# Gripping the YprB Ribonuclease H-like Domain: A Problem in Mixed Chemistry

How does a small helical protein hold a surface that is acidic in one place, basic in another and greasy in between? A side chain that suits one patch may be wrong a single helical turn away. That is the problem posed here by a bacterial YprB ribonuclease H-like domain-containing protein, and a 64-residue minibinder is the attempt at an answer.

Target sequence: MKYVFDIETDGFIKNMSLIHCFVLIDIETNKIHRFRDNLSEGVQILENADLLIGHNIINFDIPAIKKLYNFNPKGEAFDTLLHARKLWPKIIEDDNKKDLIPTEFRGRHSLKAWGYRLGEYKGDYEGPWNKYNEQMMIYCEQDVRVTFKLWKHITSKI

Starting binder: MMSPREQRERLNDIIDILDLIMVYARELAEALGGDVEKDGDSVLGMIYNEAQYLKNEVKKALAQ

Predicted starting complex, target first:
Amino acid sequence: MKYVFDIETDGFIKNMSLIHCFVLIDIETNKIHRFRDNLSEGVQILENADLLIGHNIINFDIPAIKKLYNFNPKGEAFDTLLHARKLWPKIIEDDNKKDLIPTEFRGRHSLKAWGYRLGEYKGDYEGPWNKYNEQMMIYCEQDVRVTFKLWKHITSKI
Amino acid sequence: MMSPREQRERLNDIIDILDLIMVYARELAEALGGDVEKDGDSVLGMIYNEAQYLKNEVKKALAQ
């Protein structure tokens, strides 16, 4: 099984105490799974996956889950941030030519920047960060959708 | 108020900017017959090295 995933936490890894929620999408079925109160079930699914896809997961999401859940995934990790940085070190030049994204995101590899490039816009989250709310789940799902589109884009180029 | 997620995203955006500075400095030095790794006291060598140093500091902040 192969999944795109994203997590929402209350902090950087050093200071975080919990994961609020996370979302995964099965890349073969396009089925979306949302976890809030049953995070251990979602962690077990990711642990048994053959491929874990996500944005900045090498440096954030995977270590964050390991901190709280003793997470030992068997599959490969595909980090879309690291791949995009390597493939498009001068993406700002393409951004300037196409005029598709706001100037403040040009040259960046954030999911917001990639959402603009790929036509999968993600909104901002302005709610509280220390407590779960339903907007966090919506934001997390938007990230998974952008990440899945970015993964398809990356794999079409390699 | 900036969330932890927004803070991480902004720090990663700064890395992307520093990487671009390093790419342009290296490419221009090469076009002029130089090498940023051998000519560290040249303007382009200094730009490359300072951007690399700052990028590593940002990575440390992200690893907290």

Everything below, structures and outcomes alike, is computed; no assay has tested any of it.

On the target, Asp6, Glu8 and Asp143 form an acidic patch. Arg85, Lys90 and Arg108 supply positive charge, while Phe12, Phe60 and Trp129 offer aromatic surface. The binder lays its first helix across all three regions. Each variant below is built on the running best, which is replaced only when a variant is predicted to improve on it. The first running best is the starting binder.

## Asp16 to Trp

Problem: Asp16 sits midway along the binder's first helix. Could you kindly advise me whether Asp16 to Trp weakens or strengthens the grip of this binder on the target?

Solution: Weakens it, by a large predicted margin, so the starting binder remains the running best. Asp16 forms a salt bridge with target Arg85, packs against Arg108 and His109, and hydrogen-bonds to the backbone of His109. With Trp16 the model finds no dependable placement. Probably the loss of negative charge beside Arg85 is what hurts.

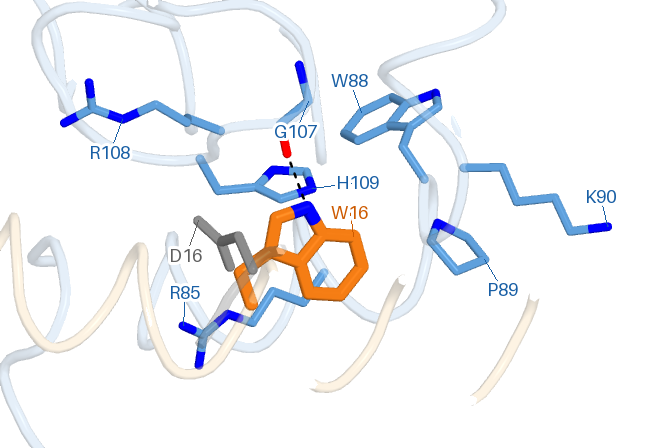
Close-up of Asp16 to Trp with target residues Arg85, Arg108 and His109 among those drawn; the old side chain is gray, the new one orange and the target blue. Throughout, dashed lines are the polar contacts of just the one model drawn; some don't hold up in repeat predictions, and the text doesn't count them.

## Gln7 to Met

Problem: Gln7 lies near the start of the same binder helix. Could Gln7 to Met give the binder a tighter hold on the target?

Solution: No, the predicted hold stays similar, and the starting binder is kept. Gln7 rests against target Phe12, and Met7 does the same. Both side chains are uncharged and of similar length, which may be why the exchange matters so little.

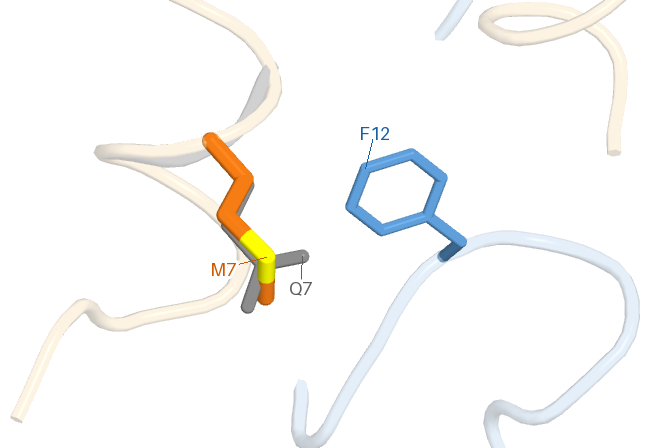
Close-up of Gln7 to Met beside target Phe12.

## Val23 to Lys

Problem: Val23 is in the later part of the binder's first helix. Does Val23 to Lys impair binding of this binder to the target?

Solution: Yes, predicted binding is badly impaired, and the starting binder stays in place. Val23 packs against target Lys90. Lys23 leaves the model without a reliable pose, so there are no new contacts to read. A likely reason is that it brings a second positive charge towards Lys90.

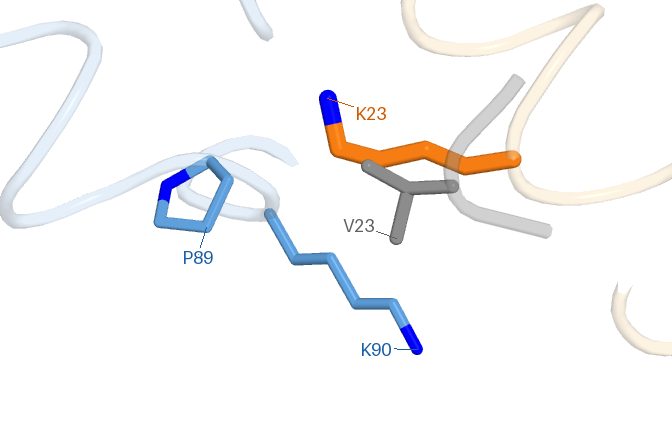
Close-up of Val23 to Lys with target residues Pro89 and Lys90.

## Met2 to Phe

Problem: Met2 belongs to the loop that leads into the binder's first helix. We would like to know, if possible, whether the Met2 to Phe variant should be considered a downgrade from the running best.

Solution: No, it is predicted to be essentially a lateral move, and the starting binder is retained. Met2 only grazes target Trp129, and Phe2 makes no lasting contact at all. With so little touching before or after, there is little to gain or lose.

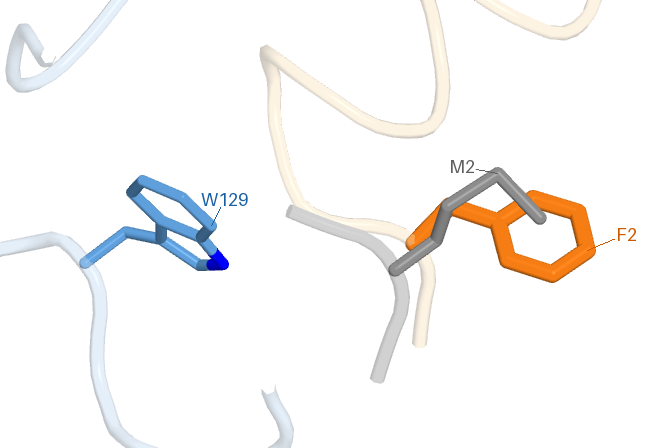
Close-up of Met2 to Phe with target Trp129.

## Gln7 to Arg

Problem: Back at Gln7, the new side chain is now a charged one. Could you kindly advise me whether Gln7 to Arg weakens or strengthens the grip of this binder on the target?

Solution: Weakens it, according to the prediction, so the starting binder carries on. Arg7 still packs against target Phe12, just as Gln7 does, so the contacts alone don't explain the loss. Since neutral Met7 is tolerated here, the added positive charge is a reasonable suspect.

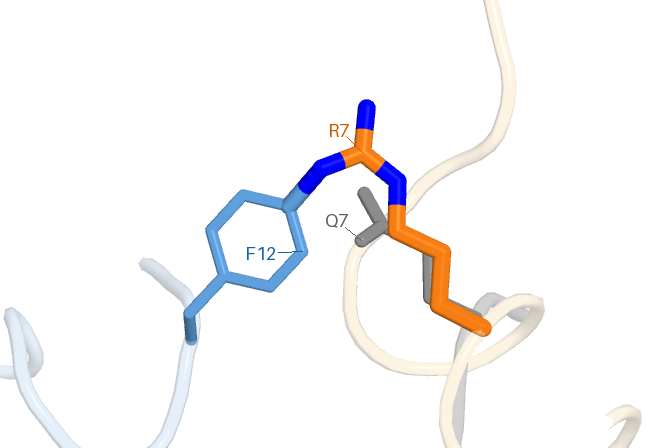
Close-up of Gln7 to Arg beside target Phe12.

## Asp16 to Asn

Problem: Asn is almost the same size as Asp but carries no charge. Could Asp16 to Asn give the binder a tighter hold on the target?

Solution: No, a much looser hold is predicted, and the starting binder survives again. Asp16 pairs with target Arg85, touches Arg108 and His109, and hydrogen-bonds to the backbone of His109. Asn16 yields no trustworthy pose. Because the size hardly changes, this variant points to the missing negative charge, in line with the result for Trp16.

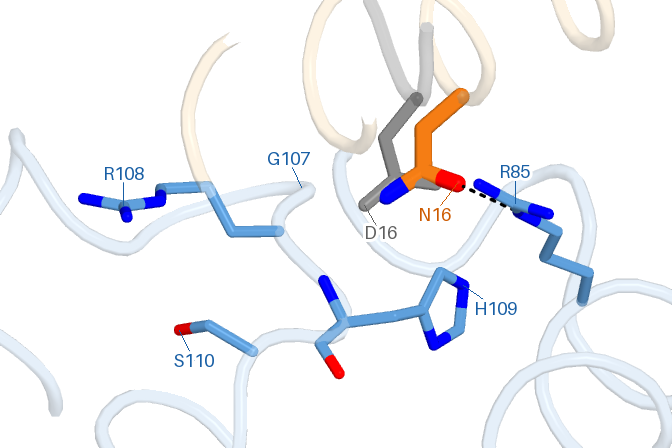
Close-up of Asp16 to Asn with target residues Arg85, Arg108, His109 and Ser110 among those drawn.

## Arg5 to Glu

Problem: Arg5 is in the first turn of the binder's first helix. Does Arg5 to Glu impair binding of this binder to the target?

Solution: Yes, predicted binding is impaired, and the starting binder is kept. Arg5 forms salt bridges with target Asp6, Glu8 and Asp143 and hydrogen-bonds to Tyr139, at the price of lying near Lys122. Glu5 faces the same three acids with a matching negative charge, so repulsion probably replaces attraction. Binder Glu9 gains a contact with target Ser110, but the variant still falls short.

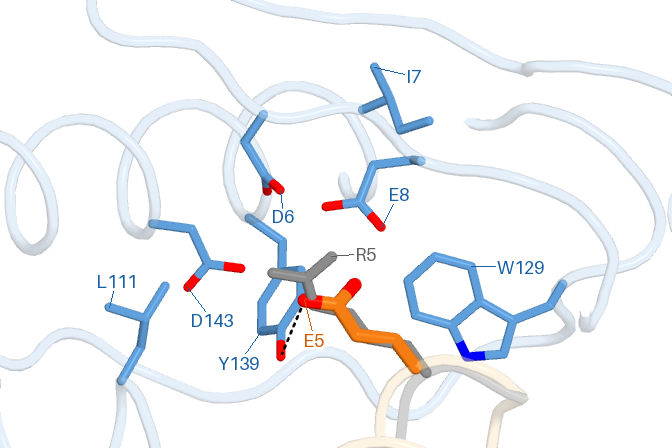
Close-up of Arg5 to Glu with target residues Asp6, Glu8, Tyr139 and Asp143 among those drawn.

## Glu9 to Val

Problem: Glu9 sits one helical turn after Arg5 on the binder. We would like to know, if possible, whether the Glu9 to Val variant should be considered a downgrade from the running best.

Solution: Yes, a predicted downgrade, so the starting binder holds its place. Glu9 makes only marginal contact with target Lys122 and Tyr139, and Val9 only brushes Ser110. The larger changes are in its neighbours: binder Arg5 gains packing on target Trp129, while Pro4 loses Trp129 and Leu11 loses Phe12. That lost greasy packing may account for the decline.

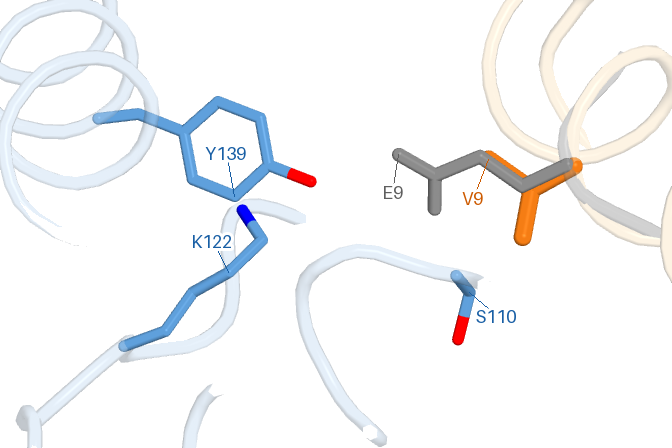
Close-up of Glu9 to Val with target residues Ser110, Lys122 and Tyr139.

## Tyr24 to Gln

Problem: Tyr24 lies towards the far end of the binder's first helix. Could you kindly advise me whether Tyr24 to Gln weakens or strengthens the grip of this binder on the target?

Solution: Weakens it, the model suggests, and the starting binder is carried forward. Tyr24 packs on target Lys90 and hydrogen-bonds to Glu93. Gln24 keeps no steady contact, and binder Leu20 also lets go of Lys90. Gln is polar but lacks the broad aromatic ring, which is probably what Lys90 misses.

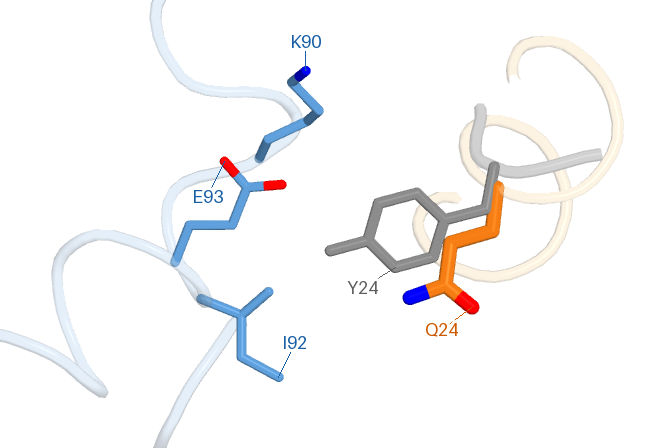
Close-up of Tyr24 to Gln with target residues Lys90, Ile92 and Glu93.

## Tyr24 to Asn

Problem: Asn offers the same amide group as Gln on a shorter side chain. Could Tyr24 to Asn give the binder a tighter hold on the target?

Solution: No, a looser hold is predicted, and the running best doesn't change. The pattern repeats: the contacts with target Lys90 and Glu93 disappear, and binder Leu20 loses Lys90 too. Again, a small amide is probably a poor stand-in for an aromatic ring.

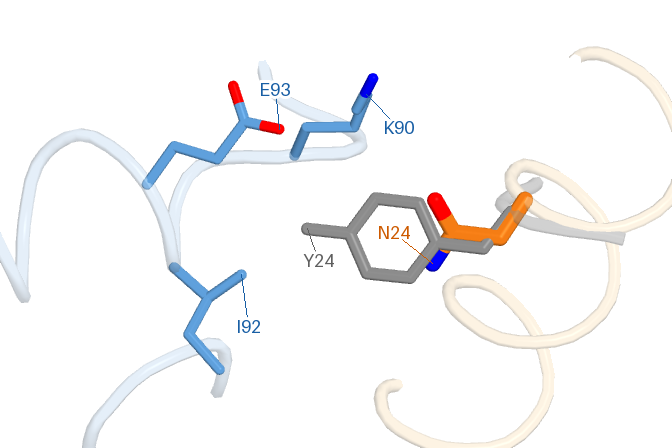
Close-up of Tyr24 to Asn with target residues Lys90, Ile92 and Glu93.

## Arg8 to Leu

Problem: Arg8 is on the early part of the binder's first helix. Does Arg8 to Leu impair binding of this binder to the target?

Solution: Yes, predicted binding is impaired, so the starting binder remains. Arg8 packs on target Phe12 and Phe60, and Leu8 keeps both contacts. Binder Arg5 even moves clear of the like charge on target Lys122. The contacts therefore don't explain the loss, though the missing positive charge at position 8 may contribute.

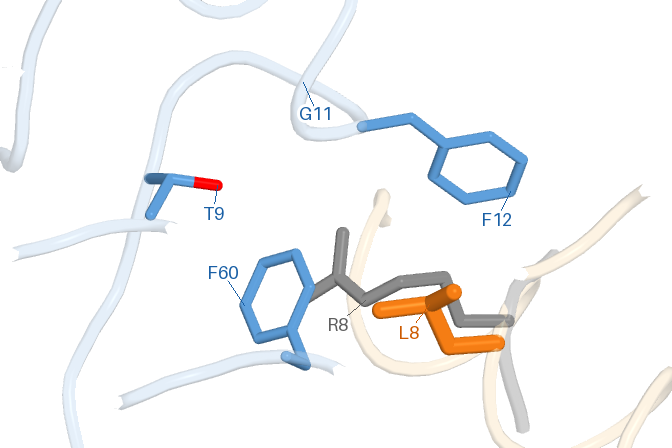
Close-up of Arg8 to Leu with target residues Phe12 and Phe60 among those drawn.

## Arg8 to Trp

Problem: Trp brings a large aromatic surface towards two aromatic target residues. We would like to know, if possible, whether the Arg8 to Trp variant should be considered a downgrade from the running best.

Solution: Yes, a downgrade by prediction, and the starting binder is retained. Trp8 still packs on target Phe12 and Phe60, while binder Glu6 now comes near the like charge of target Asp124. Leu8 and Trp8 differ greatly in size yet both lose arginine's positive charge, which remains the simplest shared suspect.

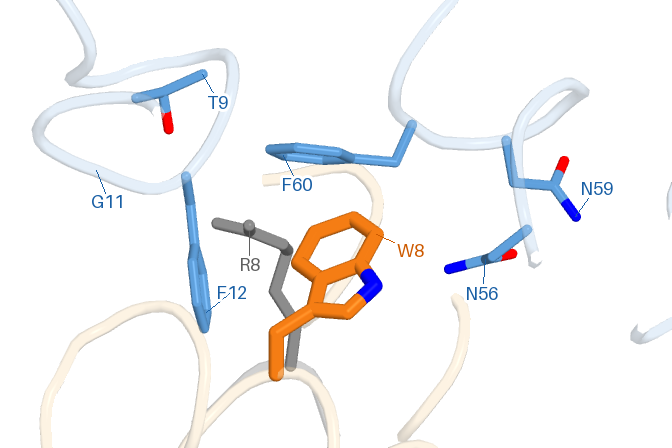
Close-up of Arg8 to Trp with target residues Phe12, Asn56 and Phe60 among those drawn.

## Asn12 to Tyr

Problem: Asn12 sits one turn before Asp16 on the binder's first helix. Could you kindly advise me whether Asn12 to Tyr weakens or strengthens the grip of this binder on the target?

Solution: Weakens it, with a large predicted loss, and the starting binder stays. Asn12 reaches target Arg85 twice, with a hydrogen bond from its backbone and another from its side chain. Tyr12 gives no dependable pose. Its much greater bulk may simply not fit there.

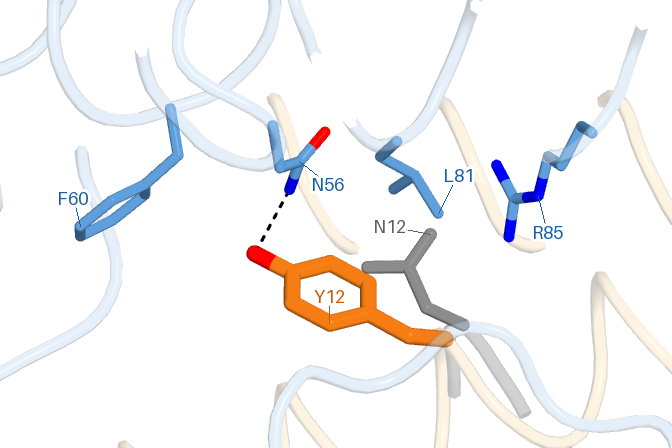
Close-up of Asn12 to Tyr with target residues Phe60, Leu81 and Arg85 among those drawn.

## Val23 to Ile

Problem: Ile keeps the greasy, branched character of Val and adds one carbon. Could Val23 to Ile give the binder a tighter hold on the target?

Solution: Yes, a tighter hold is predicted, and this variant becomes the running best. Val23 packs on target Lys90 alone, whereas Ile23 packs on both Pro89 and Lys90. The slightly larger greasy surface probably helps, and it adds no charge beside Lys90, unlike Lys23.

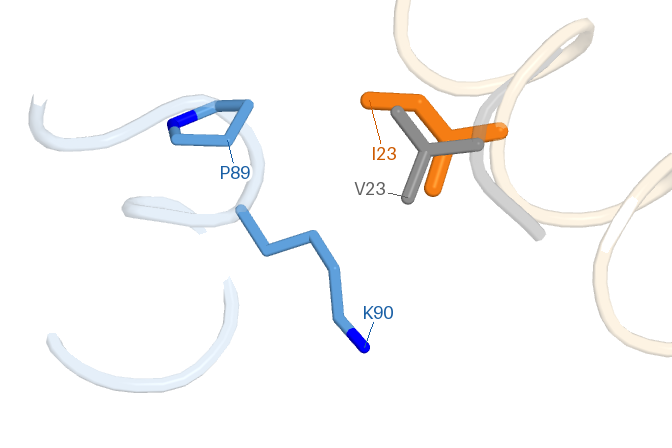
Close-up of Val23 to Ile with target residues Pro89 and Lys90.

## Gly40 to Pro

Problem: Gly40 lies in a binder loop, away from the target. Does Gly40 to Pro, added to Ile23, impair binding of this binder to the target?

Solution: No, it improves predicted binding, and the variant carrying both Ile23 and Pro40 is the new running best. Neither Gly40 nor Pro40 touches the target. Elsewhere, binder Asn12 gains packing on target Leu81, and the side chain of Asp13 gains hydrogen bonds to Ser110, to both its backbone and its side chain. Proline restricts a flexible backbone, so a steadier loop is a plausible cause, though the contacts can't prove it.

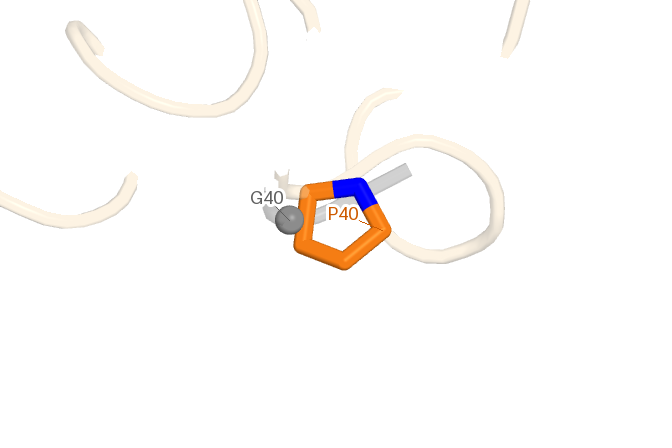
Close-up of Gly40 to Pro, where no target residue is close enough to be drawn.

## Met1 to Gln

Problem: Met1 is the binder's first residue, in the loop before the helix. We would like to know, if possible, whether the Met1 to Gln variant should be considered a downgrade from the running best.

Solution: No, essentially a lateral move in the prediction, so the Ile23 and Pro40 binder stays. Met1 packs on target Trp129, and so does Gln1. This edge of the site seems to accept either side chain.

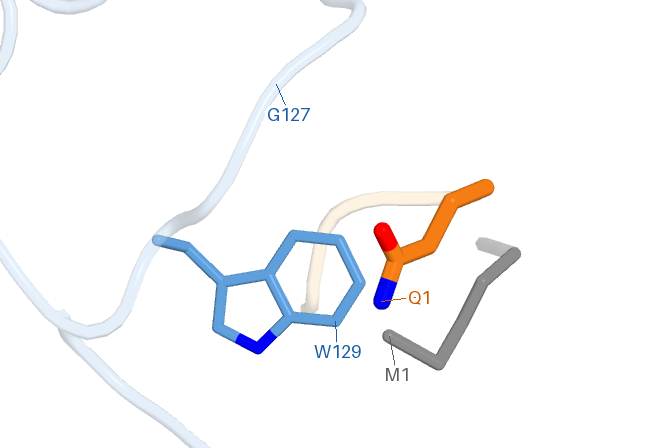
Close-up of Met1 to Gln with target residues Gly127 and Trp129.

## Arg26 to Lys

Problem: Arg26 is on the binder's first helix but doesn't face the target. Could you kindly advise me whether Arg26 to Lys weakens or strengthens the grip of this binder on the target?

Solution: Neither, the predicted grip is essentially unchanged, and the running best is kept. Arg26 has no steady contact with the target, and nor does Lys26. The positive charge is also preserved, so a quiet result is unsurprising.

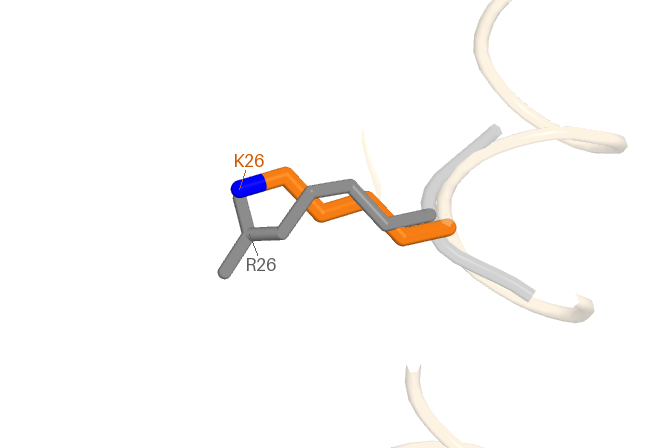
Close-up of Arg26 to Lys, where no target residue is close enough to be drawn.

## Asp13 to Val

Problem: Asp13 sits beside Asn12 on the binder's first helix. Could Asp13 to Val give the binder a tighter hold on the target?

Solution: No, a much looser hold is predicted, and the Ile23 and Pro40 binder remains the running best. Asp13 packs on target Arg108, and its side chain hydrogen-bonds to the backbone and side chain of Ser110. Val13 keeps Arg108 but loses Ser110, probably because its side chain can't hydrogen-bond. Binder Ile15 gains packing on target Arg85, while Asn12 loses Leu81.

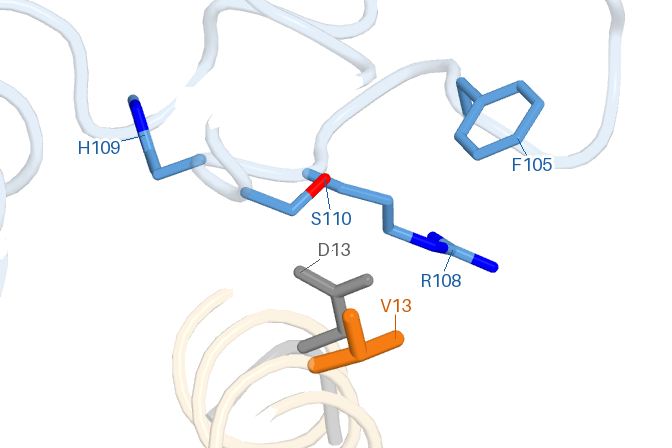
Close-up of Asp13 to Val with target residues Arg108, His109 and Ser110 among those drawn.

## The Best Design and What This Target Wants

The overall best is the starting binder with Val23 to Ile and Gly40 to Pro, predicted to be far better than the start.

Final binder: MMSPREQRERLNDIIDILDLIMIYARELAEALGGDVEKDPDSVLGMIYNEAQYLKNEVKKALAQ

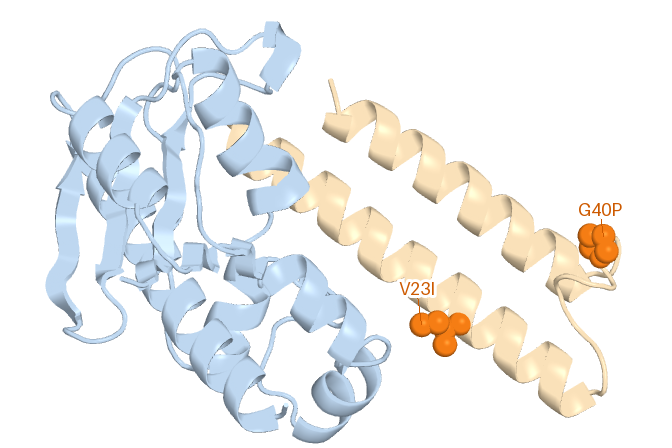
The whole final complex, with the target pale blue, the binder pale orange and the side chains that differ from the start shown as orange spheres.

The predictions favor a helix whose side chains change character along its length. Near its start, position 5 wants a positive charge for target Asp6, Glu8 and Asp143, and an acid there should be avoided. Arginine is also favored at position 8, beside Phe12 and Phe60, although the reason is less clear. Position 7 accepts Gln or Met against Phe12, but not Arg.

Midway along, position 16 needs a true acid for Arg85; even the closely matched Asn fails. Position 13 favors Asp, which can hydrogen-bond to Ser110, over Val. Asn12 should stay, with the caution that only bulky Tyr was tried in its place.

Towards the far end, Lys90 favors greasy contact at position 23, with Ile ahead of Val and Lys strongly disfavored. Position 24 wants tyrosine's ring rather than a small amide.

The binder's first two residues and position 26 tolerate the changes tried. Glu9 and Gly40 show that a residue with little or no contact can still matter, so positions outside the interface deserve attention too.